The starting design is an antibody Fv that sits against strands and loops of the co-chaperonin GroES, making most of its contacts through VH.

GroES: MAAISINVSTVKPLGDRVFVKVSPAEEKTAGGILLPDNAKEKPQIGEVVQVGPGKRNDDGTYSPVEVKVGDKVLYSKYAGTDIKLGGDDYVLLTEKDILASVA

Starting Fv: VH: EVQLQQSGAELVKPGSSVKISCKTSGDSSTYLDMNWVKQSHGKSLEWIGNILPYFGITRYNQKFKGKATLTVDKSSSTAYIQLNSLTSEDSAVYYCAREVYFFSGSGRFAMAYWGQGTTLTVSS VL: DIVMTQSPASLSASVGDTVTITCRASEFINNRVTWYQQKQGGSPQLLVYAVSNLADAVPSRFSGSGSGTQFSLKINRLQPEDFGTYYCQHEGSDSEAFGGGTKLEIK

Predicted structure:
Amino acid sequence: MAAISINVSTVKPLGDRVFVKVSPAEEKTAGGILLPDNAKEKPQIGEVVQVGPGKRNDDGTYSPVEVKVGDKVLYSKYAGTDIKLGGDDYVLLTEKDILASVA
Amino acid sequence: EVQLQQSGAELVKPGSSVKISCKTSGDSSTYLDMNWVKQSHGKSLEWIGNILPYFGITRYNQKFKGKATLTVDKSSSTAYIQLNSLTSEDSAVYYCAREVYFFSGSGRFAMAYWGQGTTLTVSS
Amino acid sequence: DIVMTQSPASLSASVGDTVTITCRASEFINNRVTWYQQKQGGSPQLLVYAVSNLADAVPSRFSGSGSGTQFSLKINRLQPEDFGTYYCQHEGSDSEAFGGGTKLEIK
Repeated sequence: MAAISINVSTVKPLGDRVFVKVSPAEEKTAGGILLPDNAKEKPQIGEVVQVGPGKRNDDGTYSPVEVKVGDKVLYSKYAGTDIKLGGDDYVLLTEKDILASVA
Repeated sequence: EVQLQQSGAELVKPGSSVKISCKTSGDSSTYLDMNWVKQSHGKSLEWIGNILPYFGITRYNQKFKGKATLTVDKSSSTAYIQLNSLTSEDSAVYYCAREVYFFSGSGRFAMAYWGQGTTLTVSS
Repeated sequence: DIVMTQSPASLSASVGDTVTITCRASEFINNRVTWYQQKQGGSPQLLVYAVSNLADAVPSRFSGSGSGTQFSLKINRLQPEDFGTYYCQHEGSDSEAFGGGTKLEIK
């Protein structure tokens, strides 16, 4: 039978981590995202491909992440951990590394 | 392959403005920063600023705030720099340079594609 | 703002020589240091990124190294096509800093 490949859909981030594809498919949106001129973080665009269950609280409940699979996100350019799967580049971020999402 | 084509040389008078274009051909992306770099004759490279074309987000070297304005026309894959209130000190070669993402464990970007340069001469 | 100070400003060398160009940061920095080569009459071209990674088609006689405040570009067995000007660059969180350049000339 054919060899089994690791598929991005099988990656399950833990906690409040978000798995983001670094070079999303090109699209045009009606609105942009505006950052202050004095913003300290250089931004980067990616597409959310997997989300974790959220941050676990002391009482055992979860605070879910506010982004979902398919969202285009603006994140801190040098944040997270780079992961390569197949020919594509991904970054594993925490929610705080995400600056904005585009609807 | 990606190529950056800049508009031609400019000879202008002090006090005027100029707009230099940088058209991307080939596999262009609106998700990677377009940088602008100044090189005065016999001198080093100076970063002017960049623009993230997808969102139109700009960042400027403080030295060039008020001097330079960066814009992009996504439909034509063309980035622009406008330079205002020109003086002889603005005479230089101006480059556009587009970043590329390199996998290196923490994400790295470098200006991998450069335009041919546009010579600006400000002369009375 | 971070300042990158290159040395030497110019260097004369012969084909076959080994040369080292240094770049010193004004404070401790991360490893986002890039080297560019600019030949006479041309645009800068990417040579090394992230301190030590060679860009595509760059010969293995080039190598980058360093950390903290000190970074170096080494060229082994200098070839005729290697003469030109070399620039280091640090990509900071909010700005870019180029070194002053090192002009490498034929002796």

Numbering is sequential along each chain. Binder residues are labelled VH or VL, and all others belong to GroES. CDR-H2 covers a hydrophobic patch around Ile45, CDR-H3 reaches Asp82, and acidic side chains from both binder chains meet Lys77. Every structure and binding outcome here is computed, not measured. Each step mutates the parent sequence, the best design so far.

## Step 1: VH 31

VH p.Tyr31Leu replaces a ring that rests on Pro24, Ala25, Glu26 and Ile45 and hydrogen-bonds to nearby target backbone. The variant is predicted to lower affinity. No reliable pose emerges, but leucine plausibly lacks the flat surface and hydroxyl this site uses.

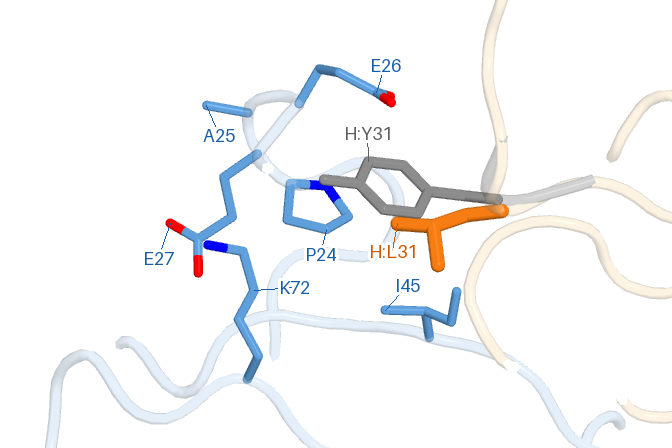
VH p.Tyr31Leu on the parent's pose, with the old side chain gray, the new one orange, and target residues including Pro24 and Glu26 blue. Throughout, dashed lines are the polar contacts of just the one model drawn; the text goes by what most predictions agree on, which may be fewer bonds.

## Step 2: VH 31 and 103

VH p.Tyr31Asn changes the same tyrosine, while VH p.Phe103Arg replaces a ring lying on Asp82, Ile83 and Lys84. With both introduced, the modelled complex is much weaker. Its geometry is uncertain, and either lost ring could be responsible.

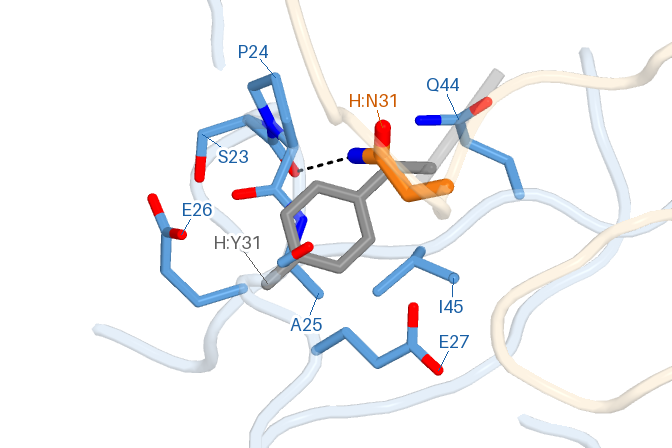
VH p.Tyr31Asn with Pro24, Glu26 and Ile45.

## Step 3: VH 101 and VL 94

VH p.Tyr101His alters a residue that contacts Val22 and Asp89 and hydrogen-bonds to Asp82. VL p.Asp94Phe alters one that grazes Lys40 and Lys42. After these mutations, predicted affinity is higher, and both enter the parent sequence.

VH His101 keeps the packing and hydrogen-bonds to Asp89 instead, while VL Phe94 finds no lasting partner. Histidine may suit this acidic patch, though the two effects cannot be separated.

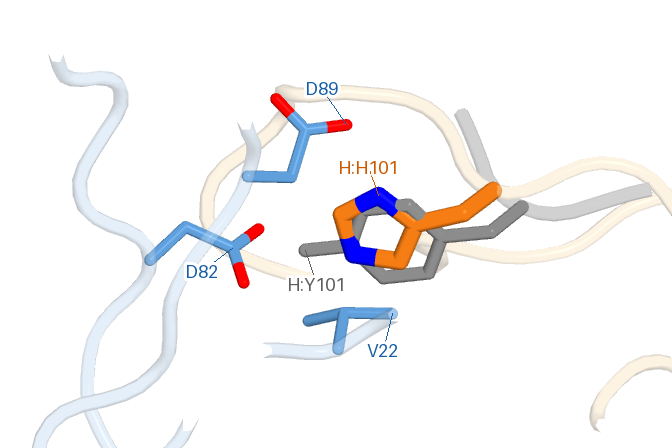
VH p.Tyr101His with Val22, Asp82 and Asp89.

## Step 4: VH 33 and 108

VH p.Asp33Glu lengthens a salt-bridge partner of Lys77. VH p.Arg108Asp reverses the charge of a residue that pairs with Asp82, leans on Tyr78 and hydrogen-bonds to neighboring backbone. The variant is predicted to be affinity-lowering.

VH Glu33 keeps its bridge, but VH Asp108 disengages, making the charge reversal the likelier cause.

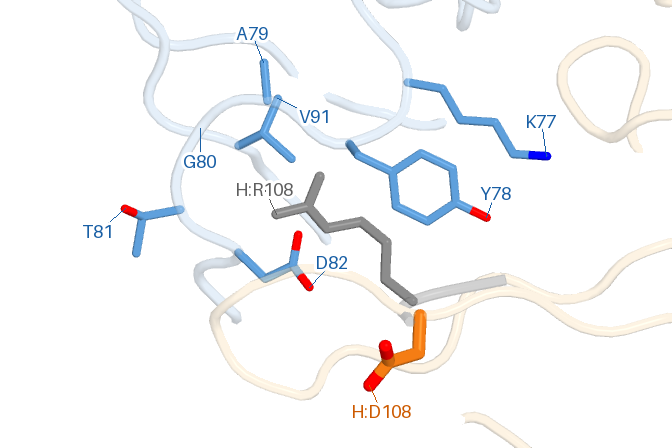
VH p.Arg108Asp with Lys77, Tyr78 and Asp82.

## Step 5: VH 30 and VL 92

VH p.Thr30Glu replaces a hydrogen-bond partner of Glu26, and VL p.Gly92Pro a residue whose backbone bonds to Lys42. With both in place, the computed complex is far weaker. The pose is unresolved, but repulsion from Glu26 and a stiffened CDR-L3 are both plausible causes.

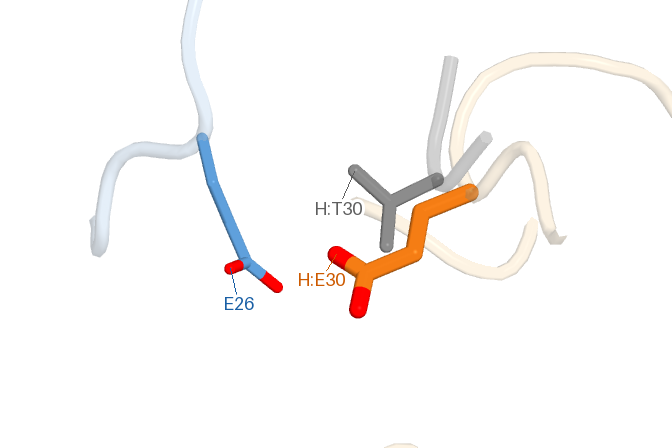
VH p.Thr30Glu with Glu26.

## Step 6: VH 102

VH p.Phe102Glu changes a residue that only brushes Asp82. Afterward, predicted affinity is much lower. The glutamate holds no consistent contact, and packing on Val22 and Pro24 is lost elsewhere. Direct contacts explain little here. The ring may support CDR-H3, or Asp82 may repel the acid.

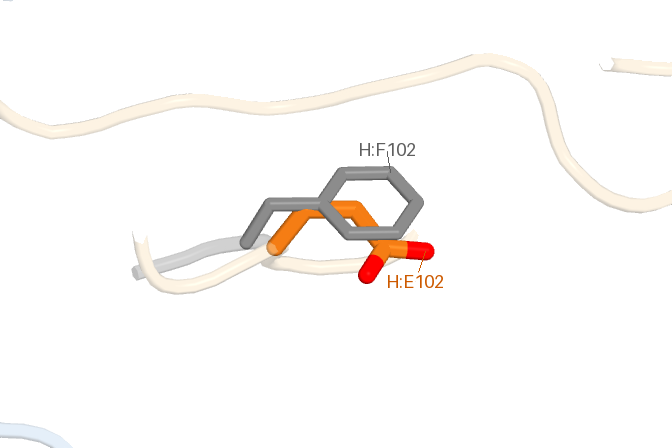
VH p.Phe102Glu, with no target residue close enough to draw.

## Step 7: VH 55

VH p.Phe55Tyr adds a hydroxyl to a ring nestled against Ile33, Ile45 and Val102. The mutation is predicted to enhance affinity and joins the parent sequence.

Tyrosine retains that packing, gaining a hydrogen bond to Glu27 and a backbone-to-backbone bond with Ile33. The benefit probably comes from adding polar contacts without sacrificing hydrophobic ones.

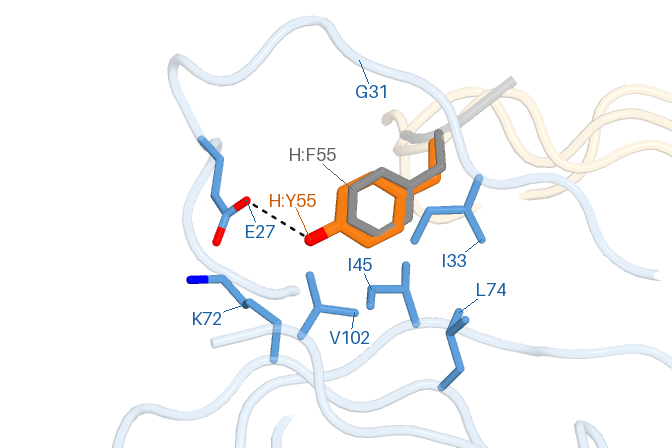
VH p.Phe55Tyr with Glu27, Ile33, Ile45 and Val102.

## Step 8: VH 31

VH p.Tyr31Leu returns in the updated parent, where the tyrosine lies along Val22, Ser23 and Pro24 and its backbone bonds to Gln44. With leucine introduced, the modelled complex is far weaker. There is no dependable pose, but hydrophobicity alone seems insufficient here.

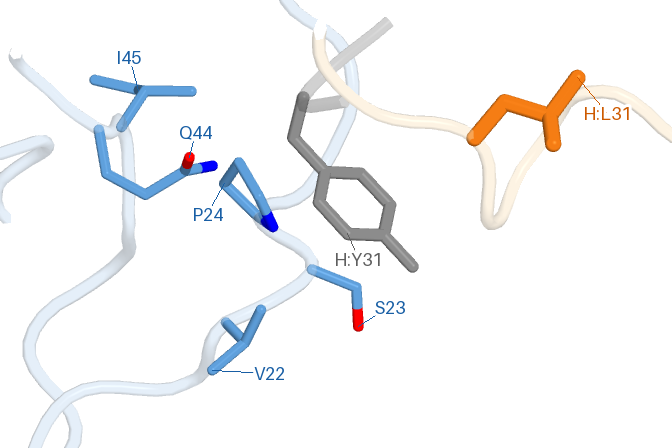
VH p.Tyr31Leu on the parent's pose, with Val22, Pro24 and Gln44.

## Step 9: VH 56 and 101

VH p.Gly56Tyr adds a ring where glycine skims Ile33, and VH p.His101Arg replaces the histidine touching Val22 and Asp89. After this pair, expected affinity is higher, and both are carried forward.

VH Tyr56 lies against Gly31 and Gly32, while VH Arg101 forms a salt bridge with Asp82 and a hydrogen bond to Tyr75. Covering exposed glycine backbone and pairing charges could each help, apparently outweighing hydrogen bonds lost by VH Arg108.

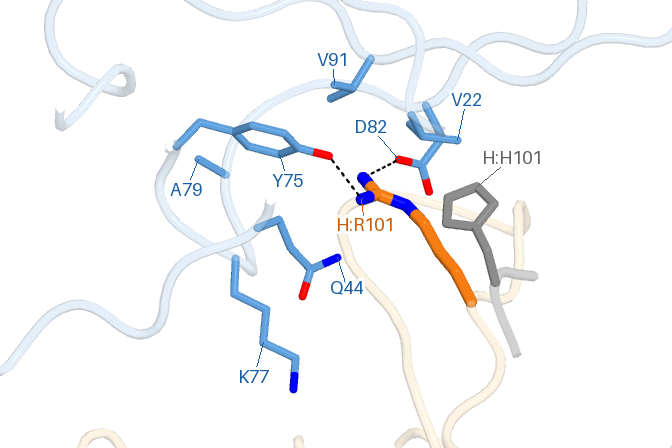
VH p.His101Arg with Val22, Tyr75 and Asp82.

## Step 10: VH 31 and 57

VH p.Tyr31Gly removes the ring beside Pro24, and VH p.Ile57Leu reshapes a side chain touching Ile33, Leu35, Pro43 and Leu74. The variant is predicted to lower affinity sharply. VH Gly31 merely grazes Gln44 and VH Leu57 retains only Ile33, so lost packing at either site could explain it.

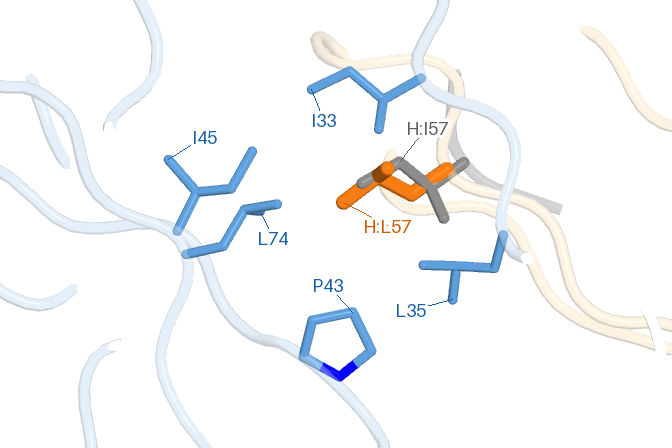
VH p.Ile57Leu with Ile33, Leu35, Pro43 and Leu74.

## Step 11: VH 101 and 109

VH p.Arg101Tyr reverts the partner of Tyr75 and Asp82, while VH p.Phe109Arg replaces a ring set against Gln44, Lys77 and Tyr78. Together they give a far weaker predicted complex, with no settled pose. Losing the salt bridge or placing a positive charge near Lys77 could each hurt.

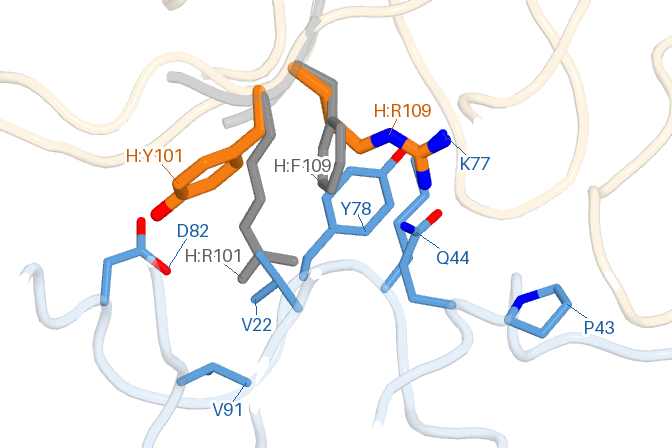
VH p.Arg101Tyr and VH p.Phe109Arg on the parent's pose, with Lys77, Tyr78 and Asp82.

## Step 12: VH 33 and 103

VH p.Asp33Ser removes an acid paired with Lys77, and VH p.Phe103Lys a ring now touching Val22, Asp82, Lys84 and Asp89. After both, computed affinity is much lower. The Fv cannot be placed reliably, and either the missing charge or the missing ring may matter.

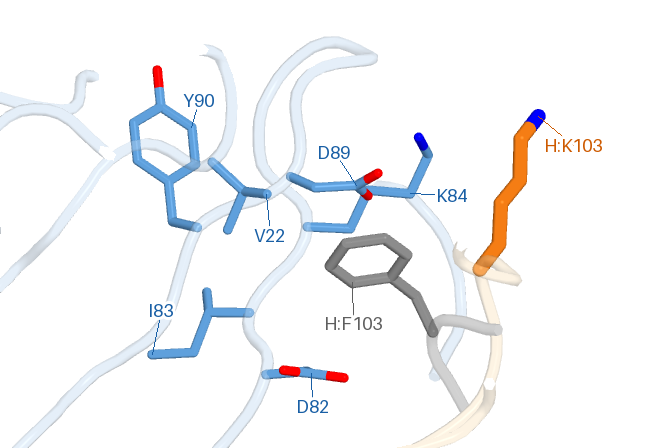
VH p.Phe103Lys with Val22, Asp82, Lys84 and Asp89.

## Step 13: VH 33

VH p.Asp33Arg changes only that partner of Lys77. It is predicted to be strongly affinity-lowering. No trustworthy pose results, but attraction to the lysine presumably becomes repulsion, with extra bulk besides.

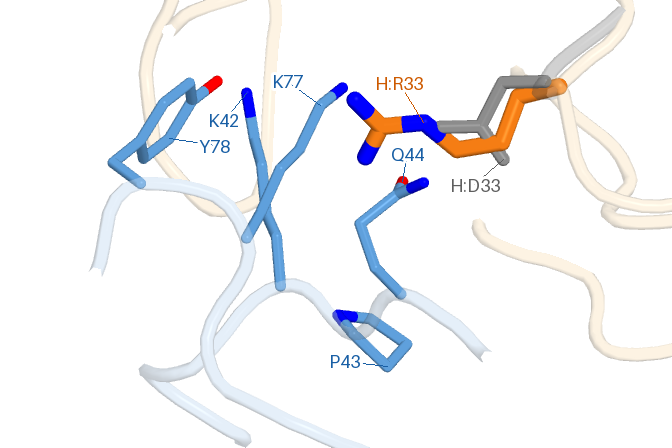
VH p.Asp33Arg on the parent's pose, with Lys42, Gln44 and Lys77.

## Step 14: VH 31 and 107

VH p.Tyr31Glu swaps the ring along Val22 to Pro24 for an acid. VH p.Gly107Ser enlarges a residue in light contact with Lys77, Tyr78 and Asp82. With both introduced, the modelled complex is much weaker. Its arrangement is unclear, though earlier steps suggest losing the tyrosine could suffice.

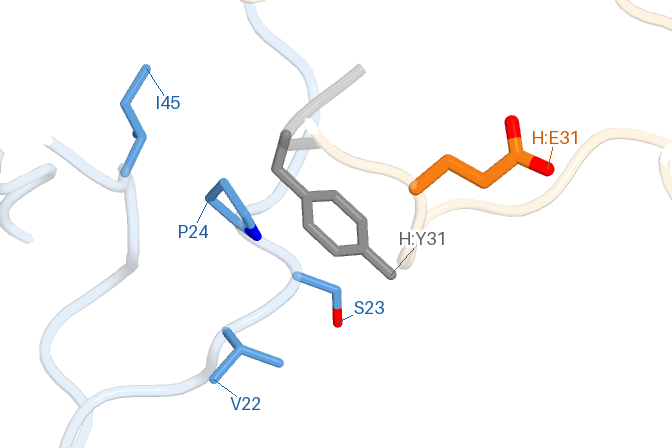
VH p.Tyr31Glu on the parent's pose, with Val22, Ser23 and Pro24.

## Step 15: VH 55 and 109

VH p.Tyr55Phe takes the hydroxyl from the partner of Glu27, and VH p.Phe109Arg again replaces the ring by Lys77 and Tyr78. Afterward, predicted affinity is far lower, and the pose is undetermined. Reversing step 7 probably costs something, and the arginine, shared with step 11, is also suspect.

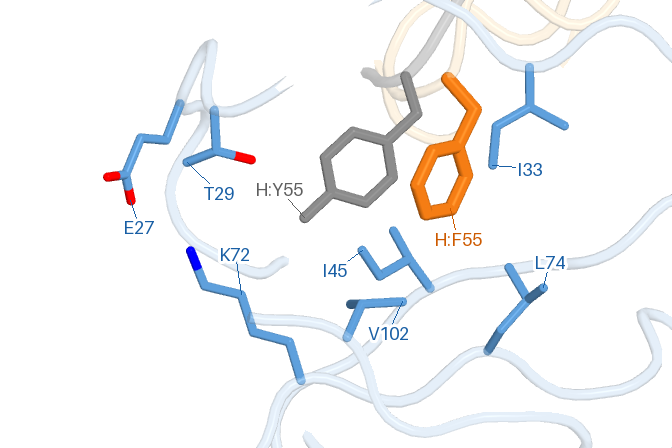
VH p.Tyr55Phe with Glu27, Ile33 and Ile45.

## Step 16: VH 31

VH p.Tyr31Pro replaces the tyrosine that covers Val22 to Pro24 and bonds through its backbone to Gln44. The variant is predicted to lower affinity greatly. Proline makes no persistent contact, and VH Thr30 and VH Tyr54 lose hydrogen bonds, suggesting that the tyrosine also helps seat its neighbors.

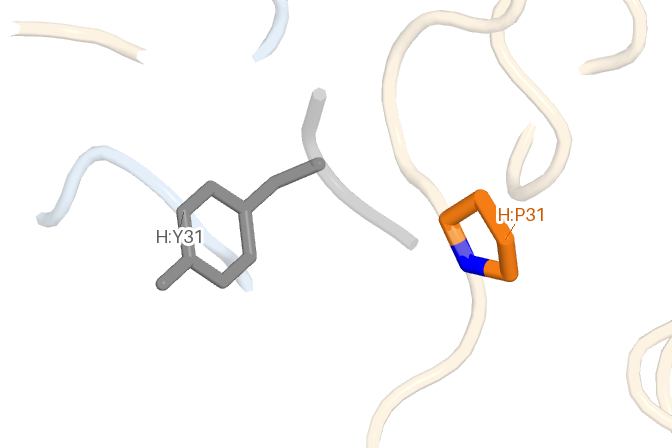
VH p.Tyr31Pro with the parent laid onto the variant's pose and no target residue close enough to draw.

## What GroES asks of a binder

The best design is the one from step 9: VH: EVQLQQSGAELVKPGSSVKISCKTSGDSSTYLDMNWVKQSHGKSLEWIGNILPYYYITRYNQKFKGKATLTVDKSSSTAYIQLNSLTSEDSAVYYCAREVRFFSGSGRFAMAYWGQGTTLTVSS VL: DIVMTQSPASLSASVGDTVTITCRASEFINNRVTWYQQKQGGSPQLLVYAVSNLADAVPSRFSGSGSGTQFSLKINRLQPEDFGTYYCQHEGSFSEAFGGGTKLEIK

It carries VH p.Phe55Tyr, VH p.Gly56Tyr, VH p.Tyr101Arg and VL p.Asp94Phe, the last now touching Asn38. Its interface is modelled with confidence, and it is predicted to bind far better than the start.

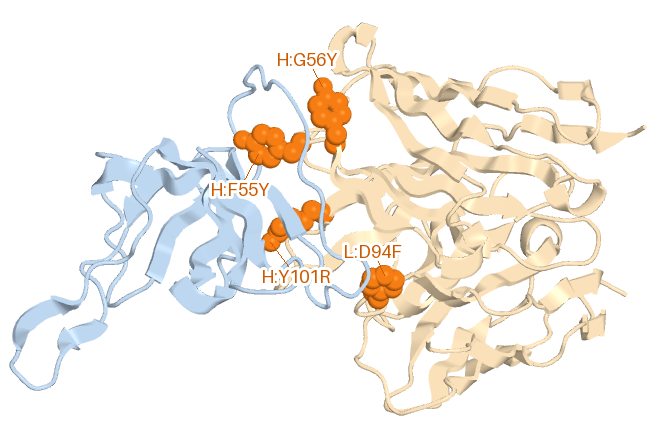
The final complex, with GroES pale blue, the Fv pale orange and side chains that differ from the start as orange spheres.

The predictions favor rings and matched charges. Tyrosine has the most direct support at VH 31, along Val22 to Pro24, and at VH 55, where it covers hydrophobic residues while reaching Glu27. Paired mutations give more tentative support to tyrosine at VH 56, isoleucine at VH 57 and phenylalanine at VH 103 and 109. VH Phe102 also seems worth keeping despite its scant contact.

The favored design meets Lys77 with acids at VH 33 and 99, Lys42 with an acid at VL 96, and Asp82 with arginine at VH 101. The predictions argue against giving up the ring at VH 31, placing positive charge beside Lys77, or adding acids to CDR-H3 near Asp82.